A glycine, the one amino acid without a side chain, lay between a proline and a histidine in a surface loop of the target, the bacterial type IV secretion system putative lipoprotein VirB7. Neighboring loops and a helix completed the site, which faced an 82-residue minibinder. Every structure and every effect on binding described here was computed rather than measured.

Target sequence: MKKIITFLSIIIFLAGCKNEPKKETFSYKRVQENTEETKTQKSANDVTINSNDQMLFDRSVIKVKSGEPVNLTLYHTGKISKEFMGHNFVLLKEGTDVDDFAQRAMVAKDTDYIPEGDETYAYTKMIGGGESDSITFDSPEPGTYVFLCTFPGHYQIMRGDFIVE

Starting binder sequence: MLILKLNGEEYEIERLYDVDDEYILPVVIARLSKNEYEIFIFFRDKEDGELYVFRYKINAENNRPTSPLTIEKVEDVEIVEV

Co-folded model of the target and the binder:
Amino acid sequence: MKKIITFLSIIIFLAGCKNEPKKETFSYKRVQENTEETKTQKSANDVTINSNDQMLFDRSVIKVKSGEPVNLTLYHTGKISKEFMGHNFVLLKEGTDVDDFAQRAMVAKDTDYIPEGDETYAYTKMIGGGESDSITFDSPEPGTYVFLCTFPGHYQIMRGDFIVE
Amino acid sequence: MLILKLNGEEYEIERLYDVDDEYILPVVIARLSKNEYEIFIFFRDKEDGELYVFRYKINAENNRPTSPLTIEKVEDVEIVEV
Repeated sequence: MKKIITFLSIIIFLAGCKNEPKKETFSYKRVQENTEETKTQKSANDVTINSNDQMLFDRSVIKVKSGEPVNLTLYHTGKISKEFMGHNFVLLKEGTDVDDFAQRAMVAKDTDYIPEGDETYAYTKMIGGGESDSITFDSPEPGTYVFLCTFPGHYQIMRGDFIVE
Repeated sequence: MLILKLNGEEYEIERLYDVDDEYILPVVIARLSKNEYEIFIFFRDKEDGELYVFRYKINAENNRPTSPLTIEKVEDVEIVEV
């Protein structure tokens, strides 16, 4: 059976930055009000990040507070299995050469695409569509760190800044 | 210089990564212009045994996508040195 990813084309039609910001975001199914309650249930260090079949994270910046543990949950909101569209969240130590790390990760299948060594602060498992994974780790020292997905070919666009304040 | 020939088109390869995986095959980064790369992620579909490629374009300065991710069947592929 041919693999036709027609739903990827639908996702592309989401223009993004033309979202109606002056539209009453508050009136949209009251989701925005329910999201306001999230602050009473979660701290800045309770982090959720989504990934999808378009090979994207939904965030490129994560901010946390130093001196507290970080609880991070990665969701894969797509349908494509781990073997073809796997995603993880990998937080690199300061000074890590991102391109070199990601290149070594591509051949590290036996260790879930995490190269041997001491170059990461934390990482999730590799997950497929409909799955999630949660990790808890001590916040790094204040600074800016890189996070990425290490599934082969993903890191060029699946990356961002992890800012510890 | 390496050239990717894919389904009748040619691409100048900037980097090629051999992935040692049953389903994910080589990853190719091609330069389309001064400011644009295209990423090719080849894989073999387990059910039909055919070769396919995920592909997307990025801005070379900030690594943001400039095209959607698409998938197509590989009918003809070759990597040649020129």

The glycine was the target's Gly153. Each mutant carried edits to the binder and was compared with the baseline, the best design up to that point.

The first mutant, Tyr17 to Met with Tyr52 to Asp, was predicted to weaken binding greatly. Tyr17, on strand 3, had rested against the target's helical Gln103 and Met106, while Tyr52 had no steady target contact. The mutant could not be placed reliably on the target, so any cost of losing either ring remained an inference.

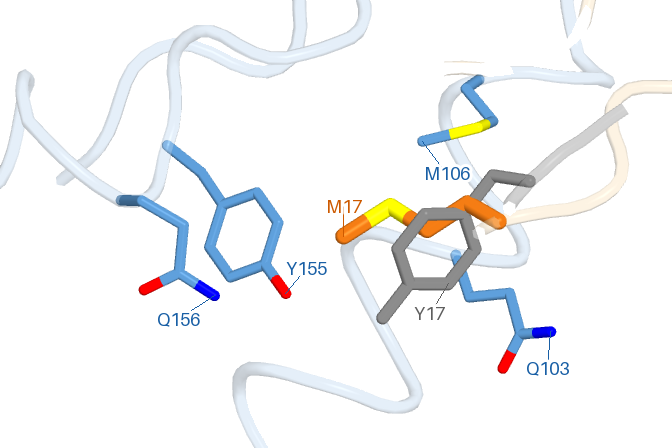
Tyr17 to Met near the target's Gln103 and Met106, with the old side chain gray, the new one orange and target residues blue. Here and below, any dashes link polar atoms that lie close in one sampled model; the text goes by what most predictions agree on, which may be fewer bonds.

With Phe54 to Met and Pro65 to Val, predicted affinity fell. Phe54, on strand 6, had leaned on the target's Met85. In a different pose, methionine also reached the target's Gln54 and Met55, and Val65 met its Gln156 where proline had grazed Leu56 and Ile157. Reaching more residues evidently did not ensure a better fit.

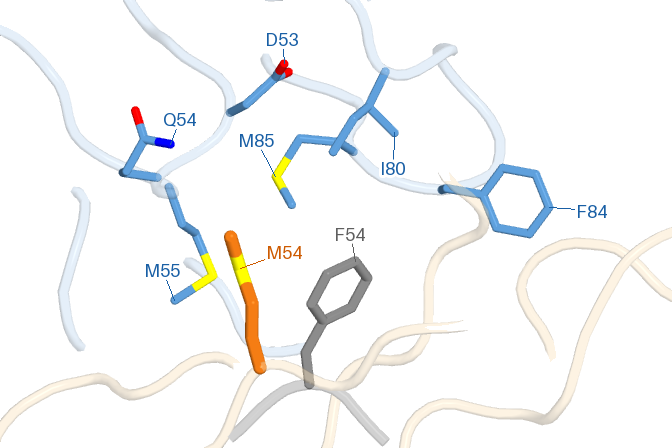
Phe54 to Met among the target's Gln54, Met55, Phe84 and Met85.

Val27 to Ile with Ile41 to Val was computed to be highly unfavorable. These edits moved a methyl group between neighboring strands facing the target's glycine loop. Ile27 kept valine's contacts with the target's Pro152 and Gly153, but Val41 only skimmed the glycine that isoleucine had covered, and the pose shifted. Because glycine offers no side chain, the binder may have needed the longer residue to close the gap.

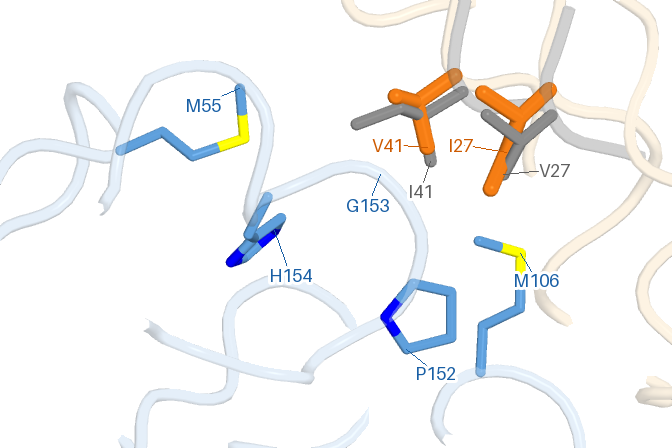
Val27 to Ile and Ile41 to Val opposite the target's Pro152 and Gly153.

Asn35 to Asp with Thr66 to Ile was predicted to strengthen binding. Neither loop position touched the target steadily, before or after. The pose shifted and the backbone of the binder's Leu69 gained a hydrogen bond to the target's Gln54, but the preceding mutant had gained that bond too, so the contacts left the improvement unexplained. Both edits entered the baseline.

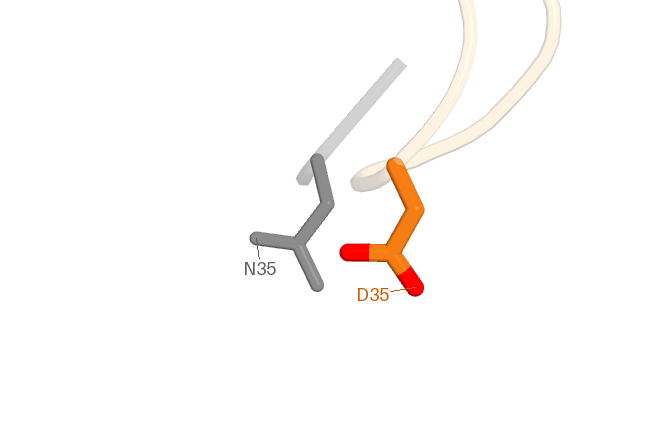
Asn35 to Asp, with no target residue close enough to be drawn.

Arg44 to Ala with Leu69 to Arg was predicted to destabilize the complex severely. Arg44 had only brushed the target's Phe84, whereas Leu69, in a loop, had both nestled against and hydrogen-bonded to the target's Gln54. No dependable pose emerged. A long, charged side chain may have suited leucine's place poorly, although the alanine could have contributed.

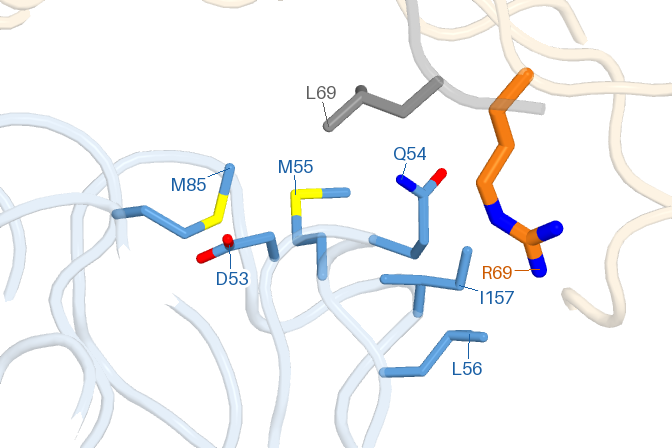
Leu69 to Arg near the target's Gln54, Met55 and Leu56.

The mutant combining Tyr17 to Ala and Ile41 to Arg was predicted to bind far worse, and its position on the target was uncertain. Alanine removed the ring that had lain against the target's Gln103 and Met106, while arginine brought bulk and charge to the nonpolar contact with its Gly153. Either could have been disruptive.

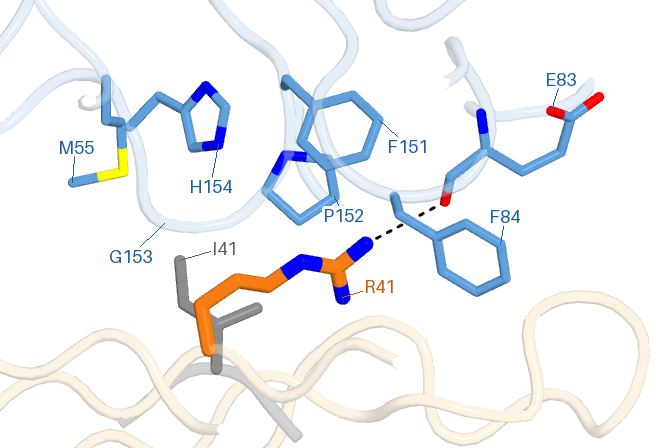
Ile41 to Arg facing the target's Pro152, Gly153 and His154.

Predicted affinity fell with Tyr23 to Phe and Tyr37 to Phe. Each edit removed only a hydroxyl. In its loop, residue 23 stayed against the target's Phe84, while residue 37, on strand 5, lost a faint contact with the target's Gln156. These small differences did not clearly account for the decline.

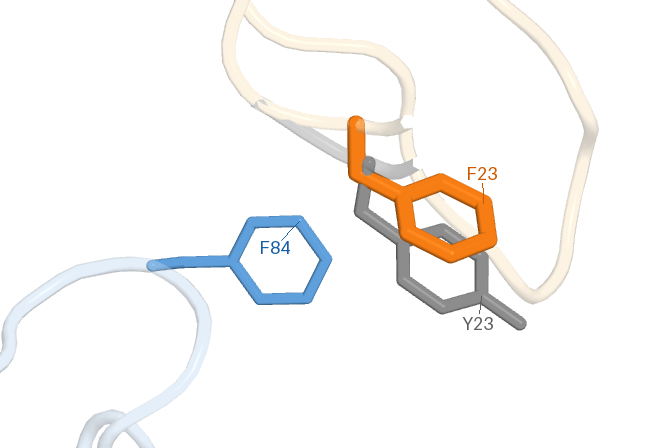
Tyr23 to Phe beside the target's Phe84.

Val19 to Glu with Asp21 to Leu was predicted to weaken binding sharply. In this binder loop, Val19 had sat against the target's Pro152 and Asp21 had formed a salt bridge with its Lys109. Glutamate merely grazed the target's Val107, and leucine could not pair with lysine. The binder's Val27 also lost the target's Gly153. Charged and nonpolar groups had apparently each landed where the other fitted better.

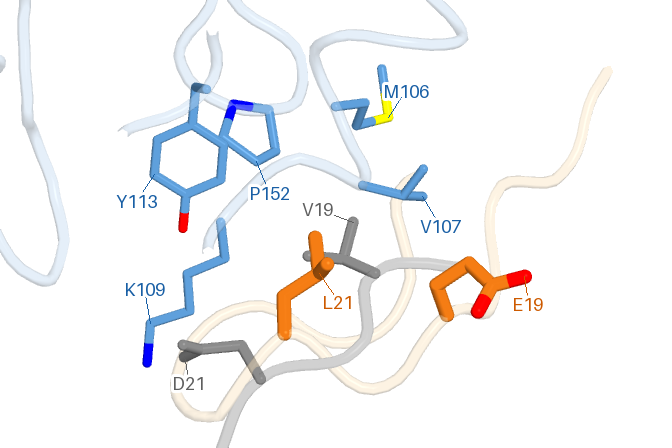
Val19 to Glu and Asp21 to Leu near the target's Val107, Lys109 and Pro152.

Tyr17 to Phe with Asp18 to Pro was predicted to stabilize the complex. Phenylalanine preserved the contacts with the target's Gln103 and Met106, suggesting that the hydroxyl was dispensable. Proline gave up aspartate's marginal contact with the target's Val107 but may have stiffened the binder's loop. Neither edit could be credited alone, and both joined the baseline.

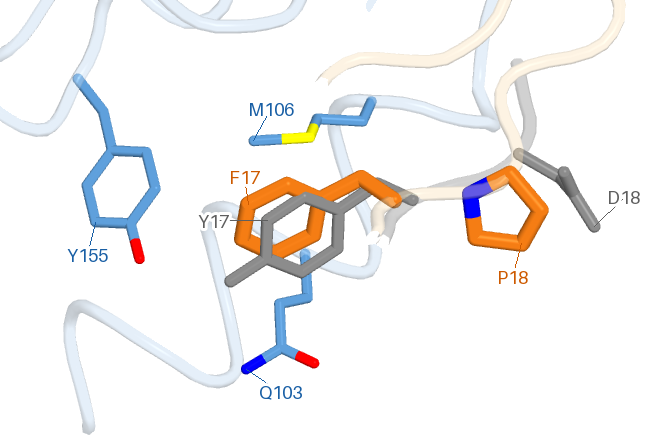
Tyr17 to Phe and Asp18 to Pro near the target's Gln103 and Met106.

Asp21 to Gly with Phe54 to Leu was computed to be strongly unfavorable. Glycine lost the salt bridge to the target's Lys109 and a hydrogen bond to its Tyr113, although the binder's Asp20 took over the bridge in a shifted pose. Phe54 had by then spanned the target's Ile80, Phe84 and Met85, whereas leucine reached only Met55. A broad ring probably covered this nonpolar patch better.

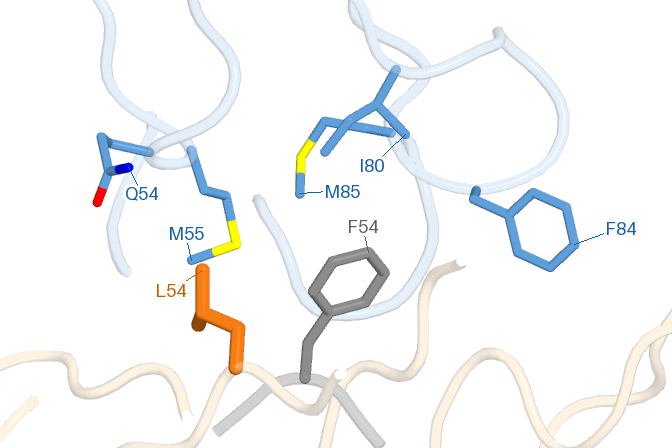
Phe54 to Leu near the target's Met55, Ile80, Phe84 and Met85.

The mutant with Phe17 to Val and Ile58 to Trp was predicted to bind worse. Valine kept the target's Met106 but lost Gln103, consistent with its shorter reach. On strand 6, tryptophan retained isoleucine's contact with the target's Ile157 and hydrogen-bonded to the backbone of its Gln156. However, the pose shifted, and the binder's Tyr56 and Pro65 left the target's Gln54 and Leu56, respectively.

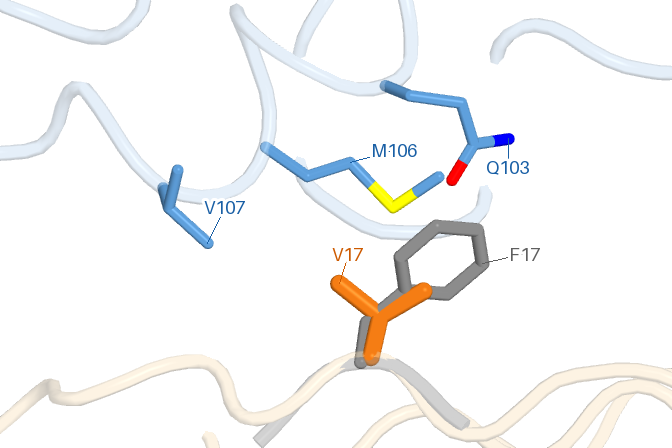
Phe17 to Val near the target's Gln103 and Met106, with the old binder laid onto the new pose.

Predicted affinity dropped steeply with Asp21 to Ala and Lys46 to Gln. Alanine scarcely reached the target's Lys109 and Tyr113 and could form neither of aspartate's polar bonds. Gln46, in a loop, lay closer against the target's Phe84 than lysine had, but this apparently did not compensate.

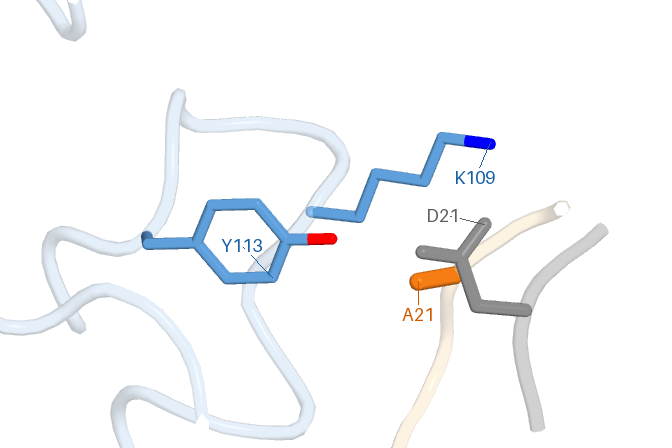
Asp21 to Ala near the target's Lys109 and Tyr113, with the old binder laid onto the new pose.

Asn63 to Ser with Ile71 to Gln was predicted to destabilize the complex greatly. Residue 63, on strand 7, stayed in glancing contact around the target's Gln156, and residue 71 had no steady contact in either form. The pose nevertheless shifted, separating the binder's Val19 and Ile24 from the target's Pro152 and Phe151, respectively. The effect was presumably indirect.

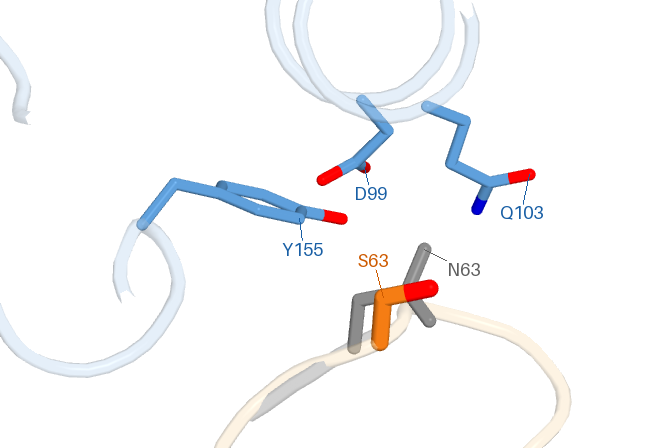
Asn63 to Ser near the target's Asp99 and Tyr155, with the old binder laid onto the new pose.

Tyr37 to Asn with Ile58 to Leu was predicted to weaken binding substantially. Asparagine lost tyrosine's light contact with the target's Gln156 and Ile157, while Leu58 still met Ile157 in a shifted pose. Both new residues favor strands less than the old ones, which may have mattered, since the contacts explained little.

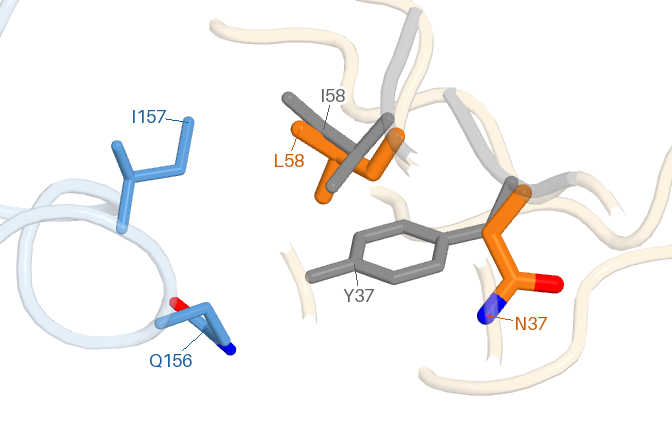
Ile58 to Leu and Tyr37 to Asn beside the target's Gln156 and Ile157.

Val19 to Ile with Pro68 to Gly was computed to be very unfavorable. Isoleucine kept valine's contacts with the target's Met106 and Pro152, and glycine lost proline's slight touch on its Gln54. As the pose shifted, hydrogen bonds from the binder's Asp21 to the target's Tyr113 and from the binder's Tyr56 to the target's Gln54 disappeared. Extra bulk at 19 or a looser loop at 68 could have been responsible.

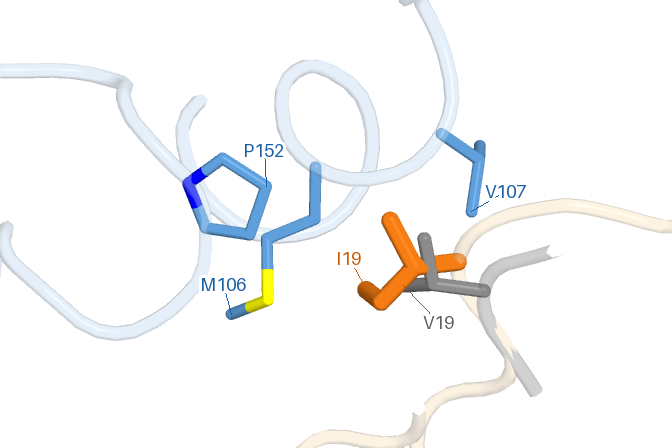
Val19 to Ile near the target's Met106 and Pro152, with the old binder laid onto the new pose.

With Asp21 to His and Tyr56 to Val, predicted affinity rose. Histidine gave up the salt bridge to the target's Lys109, but hydrogen-bonded to the backbone of its Glu83 and lay against Glu83, Tyr113 and Phe151. A polar ring plausibly suited this aromatic corner in a way that leucine, glycine and alanine could not. The binder's Asp20 gained a backbone-to-backbone hydrogen bond with the target's Met106 and contacts with Val107 and Lys109. Val56, on strand 6, only skimmed the target's Met55, surrendering tyrosine's hold on Gln54 and Ile157. The edits were not separated, and both passed into the baseline.

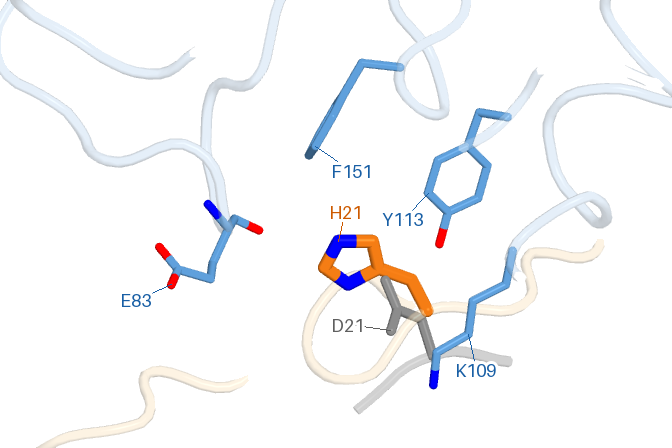
Asp21 to His among the target's Glu83, Lys109, Tyr113 and Phe151.

The mutant pairing Val19 to Pro with Phe43 to Val was predicted to bind much worse. Proline left the target's Met106 and Pro152 and only grazed Val107, while the binder's Asp20 lost its newly gained contacts, perhaps because proline constrained the loop. Val43, on strand 5, still met the target's Phe84, though with less surface to offer than a ring.

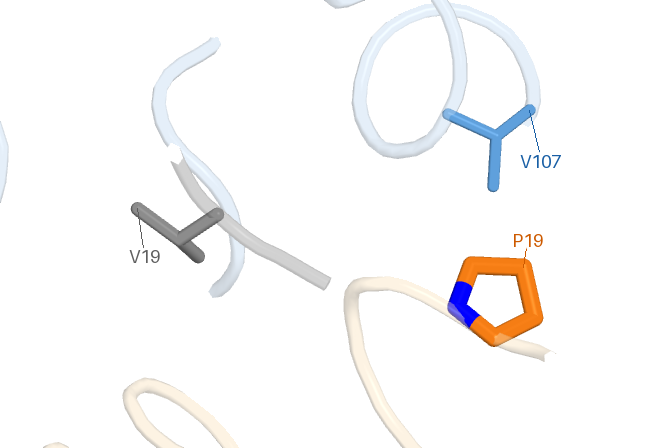
Val19 to Pro near the target's Val107, with the old binder laid onto the new pose.

The best design overall therefore carried Tyr17 to Phe, Asp18 to Pro, Asp21 to His, Asn35 to Asp, Tyr56 to Val and Thr66 to Ile. It was predicted to bind far better than the starting binder, with a confidently modelled interface.

Final binder sequence: MLILKLNGEEYEIERLFPVDHEYILPVVIARLSKDEYEIFIFFRDKEDGELYVFRVKINAENNRPISPLTIEKVEDVEIVEV

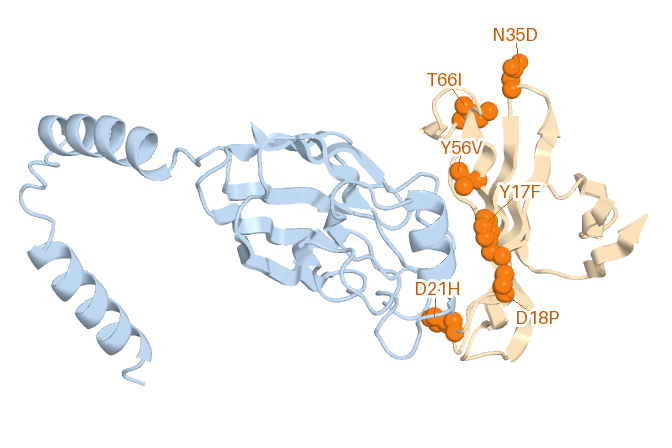
The final complex, with the target pale blue, the binder pale orange and side chains that differ from the start shown as orange spheres.

For this target, the predictions favored a largely nonpolar binder face with a few well-placed hydrogen bonds, although paired edits left each position's share uncertain. They favored an aromatic ring at 17 against the target's Gln103 and Met106, and valine at 19 against its Met106 and Pro152. Position 21 suited a polar side chain able to hydrogen-bond, with histidine beside the target's Glu83, Tyr113 and Phe151 in the best design, and Asp20 next door anchoring the loop. The binder's Val27 and Ile41 covered the target's Gly153, and rings at 23, 43 and 54 met its Phe84 and Met85. At the edges, the binder's Ile58 lay against the target's Ile157, and its Leu69 against the target's Gln54 and Met55.

The predictions disfavored mutants that put charge at 19, 41 or 69, removed the ring at 17 or 54, or left 21 without a polar group. Even small changes of shape at 19, 27, 41 and 58 appeared only in mutants predicted to bind worse, so the modelled site seemed to favor an exact fit over added bulk or extra contacts.